The target is a YCII-related domain-containing protein from Parvularcula, possibly a single domain of it.

Target sequence: MPNFLLIGRDHKGKPERRAGAREAHLALAERLYAEGTLLHAGALLDEEGGMAGSVVLYRAESRETLDALLKDEPYIKANVWAEVEITEYRAAPFLTD

Starting nanobody, numbered sequentially along the chain: QVQLQESGGGLVQAGGSLRLSCAASAAISDFIFYGWYRQAPGKERAAAAAAFIDGSVYAADSVKGRFTISRDNAKNTVYLQMNSLKPEDTAVYYCAAEDIRERGTEYWGQGTQVTVSS

The predicted pose of the binder on its target:
């Protein structure tokens, strides 16, 4: 099953967007983790240690399946990320099982 | 184009309350977010409170429990109820919003002065 790496980078100077959407974001992420759809997630930090972006590793049958579940993503709904990159990802062989 | 106009600012004693209003020229149900920013003398403008299209709300730590954002969809108006005001809340307060139809564009009002006397 393919893996997808999402890199989201926040709008500069708008920390309130992430802060306001974070509870809902973590709730969705925890559910997807329990289902095996989210494999890893974390915040990208700025030089002061504040959250300024996201990295999320998904396992989904296709990009279309990923796009469908991203319609519910609170950080997309609240326009937290100024830029989103999604790239198919292959783990190193020793990390795949 | 979305136009925003603030009202309700003024002079108030510490411990008092004010309600700010922000009239919008577009349906506020179409905003992905809307909220109140403030700029105190010598400081950068910062968010005080905001609300999002999914019903989530944000409040800065300095105003939590004292400021409440609300709305009236029929009047296309956003409110900021400010209670237990402190001299540190003295600032120009701005209404801002982003419309879902123009993602990435923020609209701003002209600002309203709030002055809290000790």
């Amino acid at each position: 099953m393919p893996n997808f790496l999402l890199i989201g980078r926040d709008h500069k100077g708008k920390p309130e967007r992430r802060a306001g959407a974070r509870e809902a974001h973590l709730a969705l992420a925890e559910r997807l983790y329990a289902e095996g759809t989210l494999l890893h997630a974390g915040a990208l930090l700025d030089e002061e240690g504040g959250m300024a972006g996201s990295v999320v590793l998904y396992r989904a049958e296709s990009r279309e399946t990923l796009d469908a579940l991203l319609k519910d993503e609170p950080y997309i709904k609240a326009n937290v990320w100024a830029e989103v990159e999604i790239t198919e990802y292959r783990a190193a062989p020793f990390l795949t099982d | 184009q979305v136009q925003l106009q603030e009202s309700g600012g003024g002079l108030v004693q510490a411990g008092g309350s004010l309600r700010l209003s922000c009239a919008a020229s577009a349906a506020i149900s179409d905003f992905i977010f809307y909220g109140w920013y403030r700029q105190a003398p010598g400081k950068e403008r910062a968010a005080a409170a905001a609300a999002f299209i999914d019903g989530s709300v944000y409040a800065a730590d300095s105003v939590k429990g004292r400021f409440t954002i609300s709305r009236d969809n029929a009047k296309n108006t956003v409110y900021l109820q400010m209670n237990s005001l402190k001299p540190e809340d003295t600032a120009v307060y701005y209404c801002a919003a982003e419309d879902i139809r123009e993602r990435g564009t923020e609209y701003w009002g002209q600002g309203t002065q709030v002055t809290v006397s000790s």

All structures and binding effects described here are computed rather than measured.

The first trial makes the replacement F52W in the nanobody's CDR2, and its predicted effect on binding is strongly detrimental. F52 lies against target residues R17, G20 and A78, whereas the tryptophan variant cannot be placed on the target with confidence. The larger ring may not fit this helical surface. The starting design remains the baseline, the best design so far.

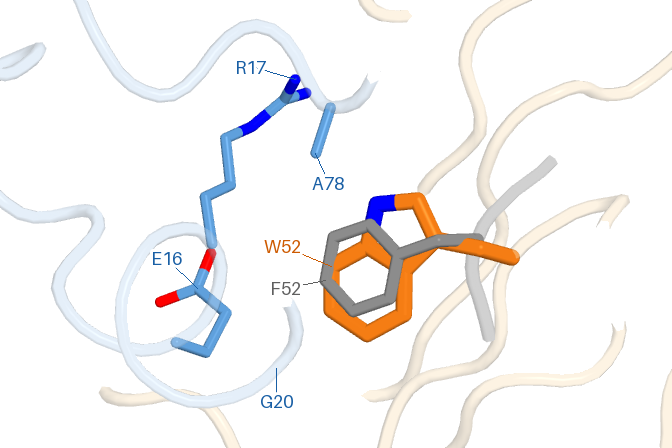
F52W near target E16, R17, G20 and A78, with the old side chain in gray, the new one in orange and target residues in blue. The close-ups each come from a single predicted structure, whose polar contacts are dashed; a bond that most other predictions lack is treated as absent in the text.

Once G104D is in CDR3, affinity is expected to be higher. Glycine only grazes the target's loop residue N79, while aspartate hydrogen-bonds to it. A short side chain that accepts hydrogen bonds appears well matched to this asparagine's amide. G104D joins the baseline.

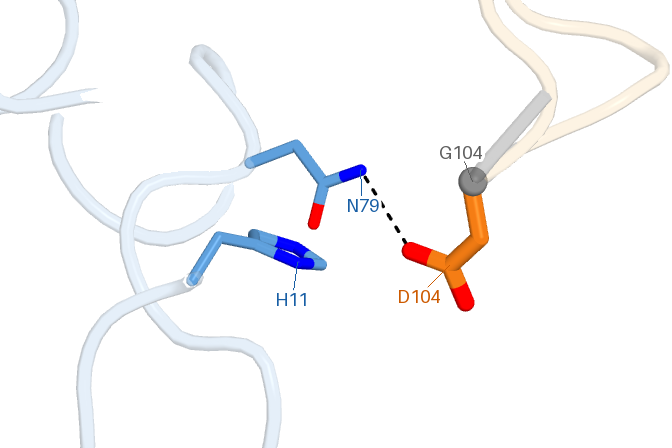
G104D with target H11 and N79.

Judged against the baseline, the I32P variant's modelled hold on the target is much looser. I32, in CDR1, has only marginal contact with target R17, K77 and N79, yet proline leaves no reliable binding mode. Such light contacts hardly explain the loss; proline's constrained backbone may distort the loop. I32 stays.

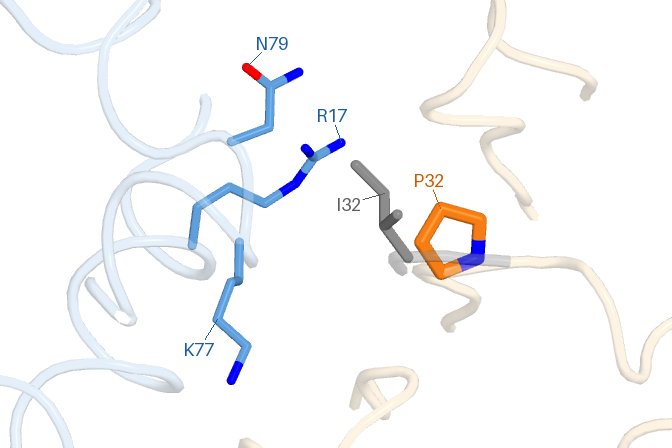
I32P with target R17, K77 and N79.

The computed effect of E98W, in CDR3, is highly unfavorable. E98 forms a salt bridge with target R17 and both hydrogen-bonds to and rests against target N79. With tryptophan, the nanobody's placement becomes uncertain, plausibly because a bulky, uncharged ring cannot serve these polar partners. The replacement is dropped.

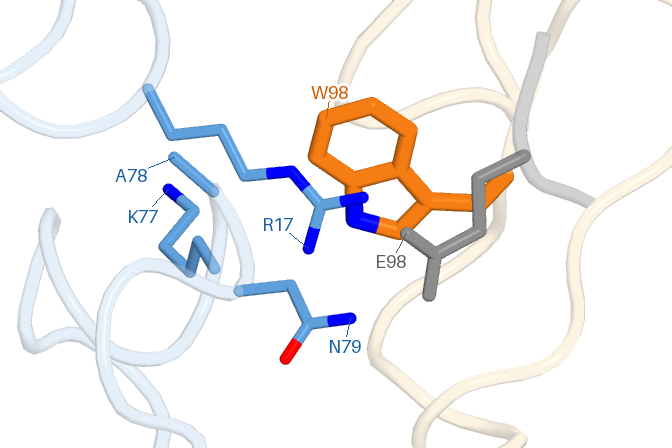
E98W with target R17, K77, A78 and N79.

With E98Q in the sequence, predicted affinity is far lower, and no dependable complex emerges. Glutamine preserves glutamate's length and can still form hydrogen bonds, but it cannot make a salt bridge with target R17. This suggests that the negative charge matters, and E98 is retained.

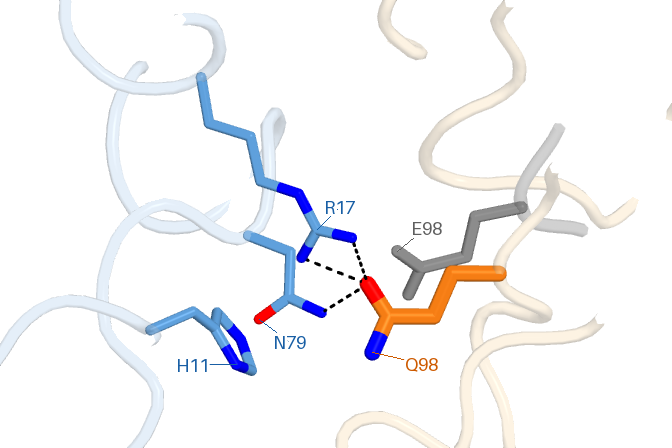
E98Q with target H11, R17 and N79.

The E98D variant is predicted to hold the target much more loosely than the baseline does. Aspartate keeps the charge but is one methylene shorter, and its complex is also poorly defined. Position 98 apparently needs both charge and reach to engage target R17 and N79 together. The baseline is unchanged.

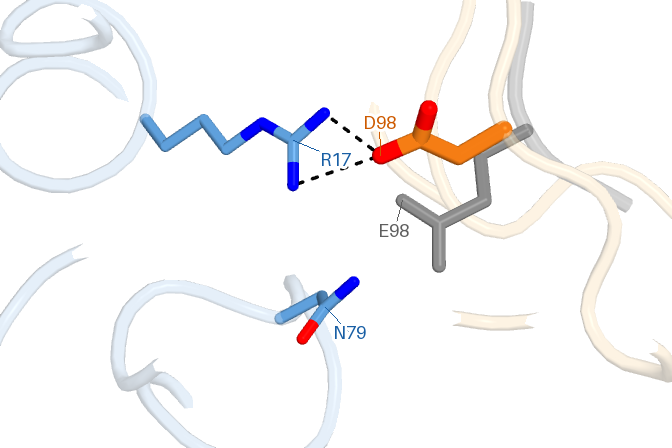
E98D with target R17 and N79.

The effect of E106K on modelled binding is severely detrimental. In CDR3, E106 makes salt bridges with target K14 and R17. Lysine reverses the charge facing these basic residues, which probably turns attraction into repulsion, and the variant finds no convincing orientation. E106 is kept.

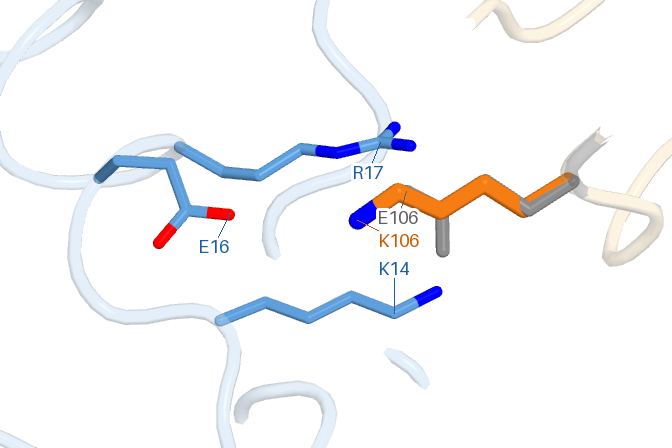
E106K with target K14, E16 and R17, the variant superimposed on the baseline's pose.

Once D104S is introduced, computed affinity is lower. Aspartate's hydrogen bond to target N79 gives way to a glancing contact, much like that of the original glycine. Polarity alone seems insufficient, perhaps because serine's hydroxyl does not extend as far as the carboxylate. D104 stays in the baseline.

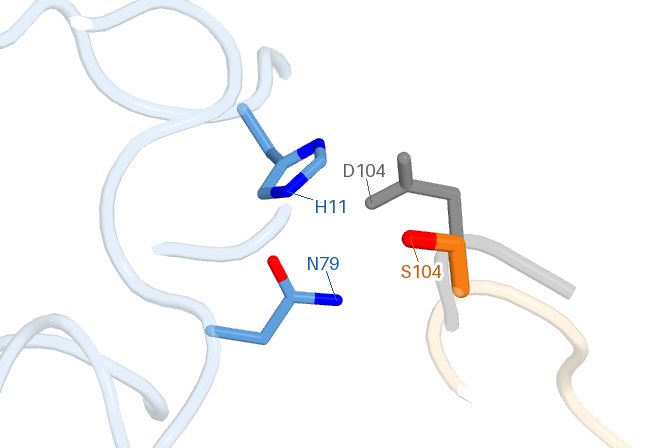
D104S with target H11 and N79.

Compared with the baseline, the E98A variant has a far weaker predicted grip. Alanine removes the carboxylate that engages target R17 and N79, and the complex cannot be modelled reliably. Larger, neutral, shorter and minimal side chains have now all fared badly here, pointing to a specific need for glutamate, which is retained.

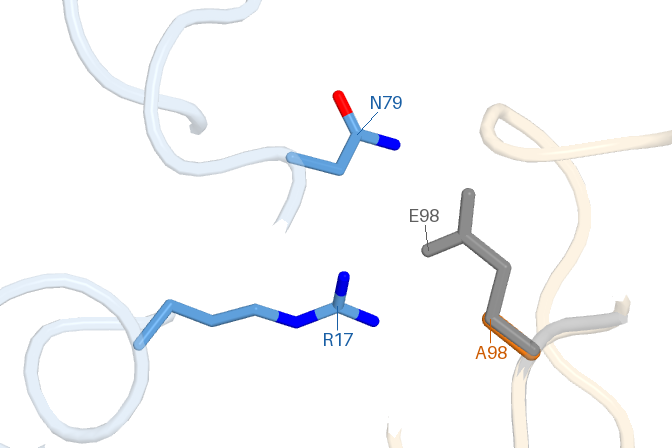
E98A with target R17 and N79, the variant superimposed on the baseline's pose.

The predicted effect of F33E, in CDR1, is strongly unfavorable. F33 rests against target R17, an arrangement that can suit an aromatic ring and an arginine. Glutamate could in principle pair with that arginine, but no well-defined complex results. With the nanobody's E98 and E106 already supplying negative charge, a packing surface may be more useful here. F33 remains.

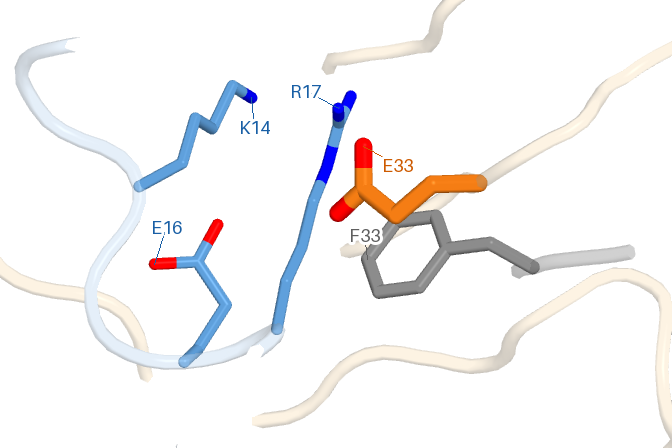
F33E with target K14, E16 and R17.

With I32T in place, affinity is expected to fall. Isoleucine brushes target R17, K77 and N79, while threonine brushes only K77. The smaller, more polar side chain may cover this edge of the site less well, although the contacts are too faint for a firm explanation. The replacement is not carried forward.

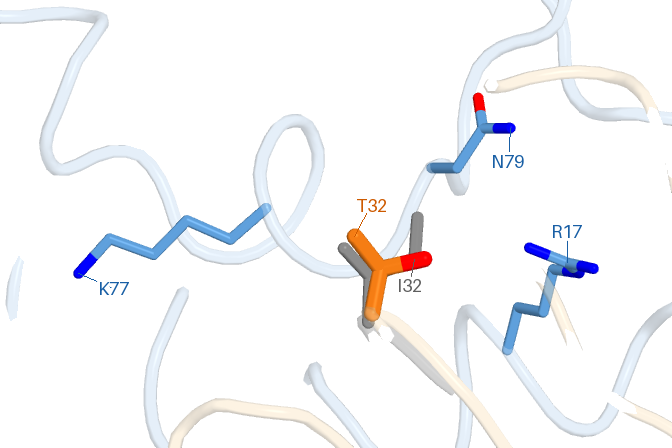
I32T with target R17, K77 and N79.

Judged against the baseline, the F52D variant's modelled hold is much firmer. Aspartate gives up phenylalanine's packing on target R17 and G20 but keeps the contact with A78, and the nanobody's nearby D54 gains a salt bridge with target K77. Removing the ring may let CDR2 settle closer, and the added negative charge may suit the basic residues nearby. F52D enters the baseline.

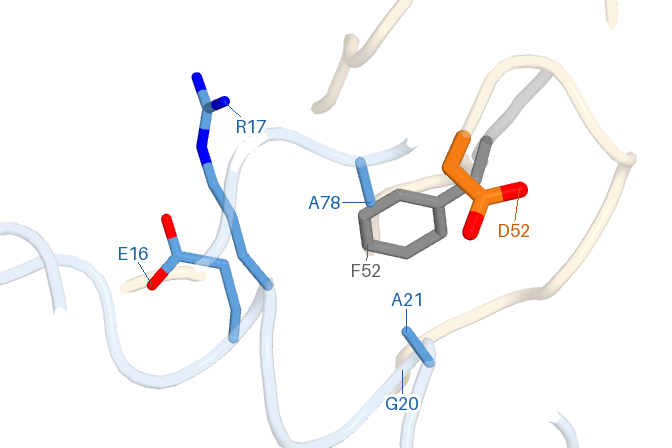
F52D with target E16, R17, G20, A21 and A78.

The computed effect of D54Y, in CDR2, is heavily detrimental. Tyrosine still leans on target K77 but loses the salt bridge, and E98 in CDR3 no longer packs against target N79. That distant change suggests the large ring shifts how the nanobody sits. D54 is kept.

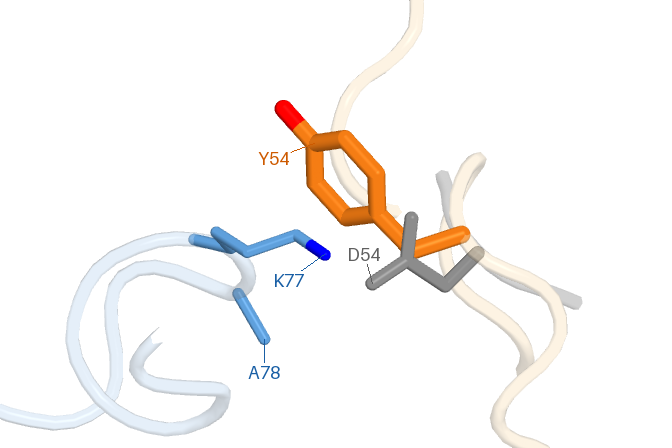
D54Y with target K77 and A78.

Once D54N is in the sequence, predicted affinity is higher. Asparagine trades the packing and salt bridge with target K77 for packing on target P74 and a hydrogen bond to its backbone. Unlike a charged carboxylate, the amide can donate to a backbone carbonyl. The salt bridge therefore appears dispensable when a compact side chain finds another polar partner. D54N is added to the baseline.

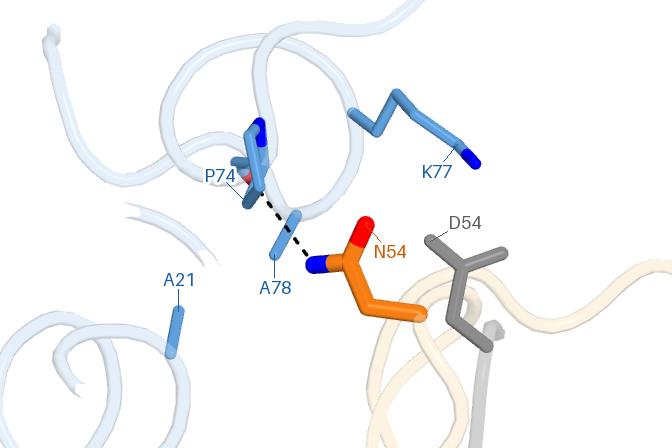
D54N with target A21, P74, K77 and A78.

Relative to the baseline, the D104V variant's computed hold is far looser. D104 by now hydrogen-bonds to both H11 and N79 of the target, whereas nonpolar valine makes no persistent contact. The neighboring nanobody residue R103 also loses its hydrogen bond to the backbone of target I76 and its packing on N79, which suggests that CDR3 is displaced. New packing between the nanobody's I32 and target N79 does not compensate, and D104 stays.

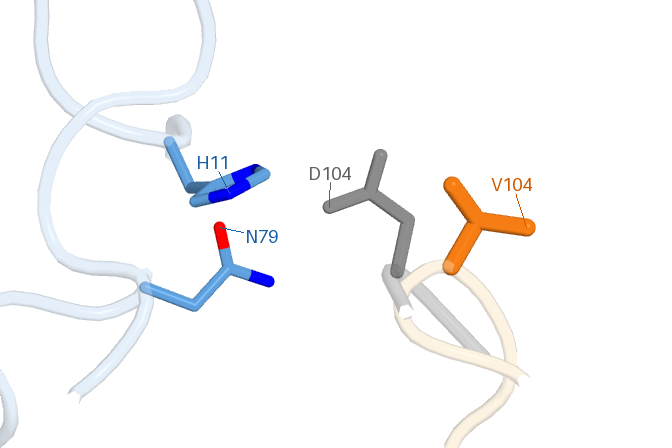
D104V with target H11 and N79.

The effect of D52N on predicted binding is strongly detrimental. Asparagine retains the packing on target A78 and even adds a hydrogen bond to the backbone of target G20, so the contacts do not explain the result. Because the side chains are similar in size, the comparison suggests that D52 contributes through its charge as well as its compactness. D52 is retained.

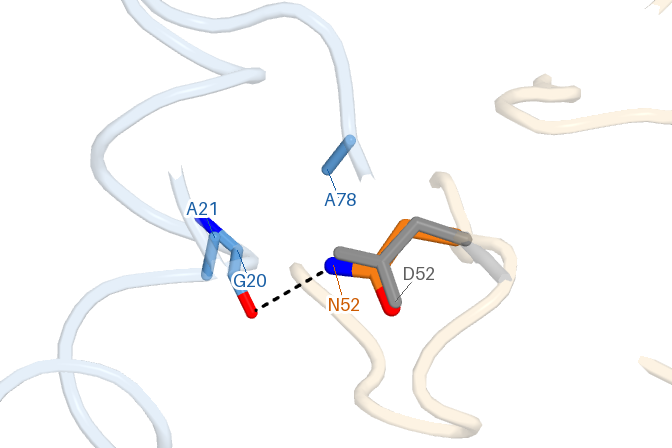
D52N with target G20, A21 and A78.

With Y58N in CDR2, affinity is expected to be far lower. Y58 lies against E16 and A19 on a target helix, and the asparagine variant has no trustworthy placement. A small amide probably cannot replace the broad surface that the ring presents to this helix. The baseline keeps Y58.

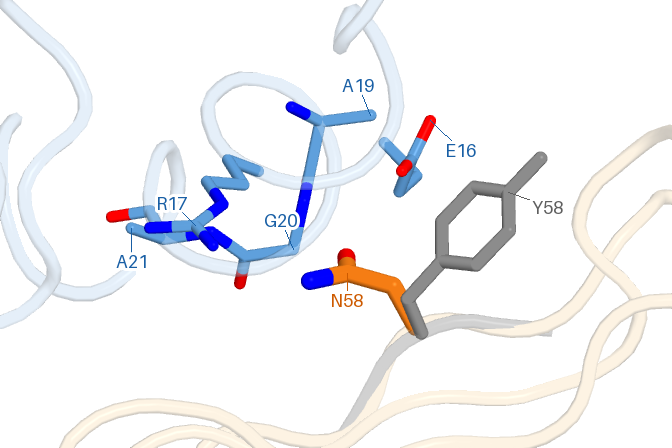
Y58N with target E16, R17, A19, G20 and A21, the variant superimposed on the baseline's pose.

Set against the baseline, the F33L variant's predicted hold is looser. Leucine packs against target R17 as phenylalanine does, so the difference may lie in the quality of that contact. A flat aromatic face can form a cation–π interaction with arginine, which neither leucine nor glutamate can offer. F33 is kept.

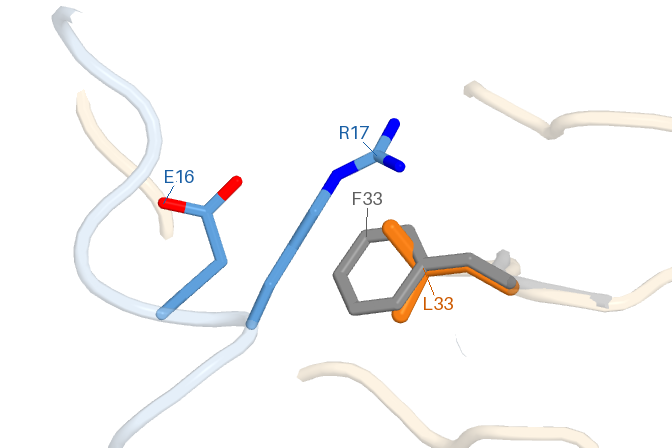
F33L with target E16 and R17.

The modelled effect of E106V is highly unfavorable. Valine has no lasting contact with the target, forfeiting glutamate's packing on target K14 and its salt bridges with K14 and R17. The nanobody's E98 also loses its packing on target N79. Since removing the charge is costly, as is reversing it, the acid itself seems to be needed. The replacement is discarded.

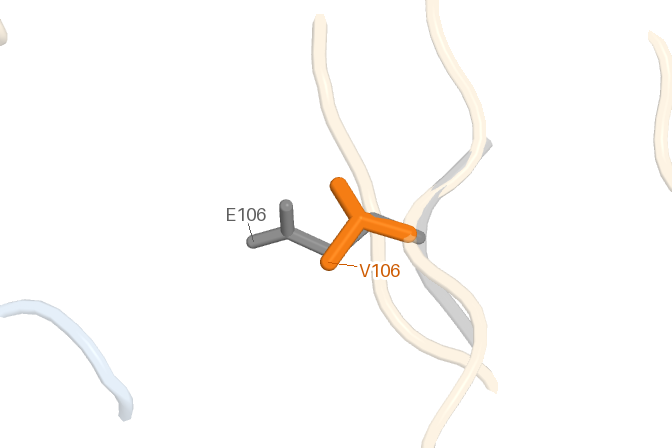
E106V with the baseline superimposed on the variant's pose, where no target residue lies close enough to be drawn.

The best design overall is F52D/D54N/G104D. It is predicted to bind far better than the starting nanobody, and its interface is modelled with confidence.

Final sequence: QVQLQESGGGLVQAGGSLRLSCAASAAISDFIFYGWYRQAPGKERAAAAAADINGSVYAADSVKGRFTISRDNAKNTVYLQMNSLKPEDTAVYYCAAEDIRERDTEYWGQGTQVTVSS

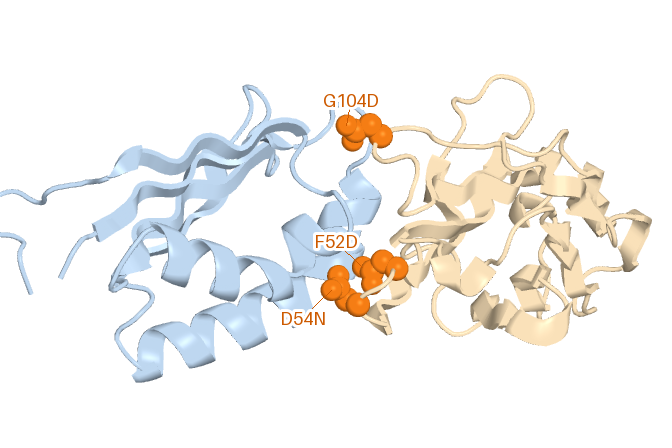
The whole final complex, with the target in pale blue, the nanobody in pale orange and the side chains that differ from the start as orange spheres.

The predictions favor a binder that meets the target's K14, R17 and N79 with precisely placed acids in CDR3. E98 appears to need both its charge and its length to span R17 and N79, E106 pairs with K14 and R17, and D104 hydrogen-bonds to H11 and N79. Aromatic rings are preferred at binder position 33, against target R17, and at 58, against target E16 and A19. In CDR2, compact side chains do best at 52 and 54: a charged aspartate beside target A78, and a neutral asparagine bonding to the backbone of target P74. Isoleucine is the best residue tried at binder position 32.

Other binder contacts contribute to the modelled interface but go untested. Framework residues Y37 and A47 meet target E16, I53 rests on target K77, and R103 engages the target's I76 backbone and N79.

The predictions disfavor bulky rings at binder positions 52, 54 and 98, proline or threonine at 32, and loss of the ring at 33 or 58. They also argue against shortening E98, reversing the charge at 106, or removing it at 52, 98, 104 or 106. Negative charge is not favored everywhere, however, since positions 33 and 54 both fare better without it.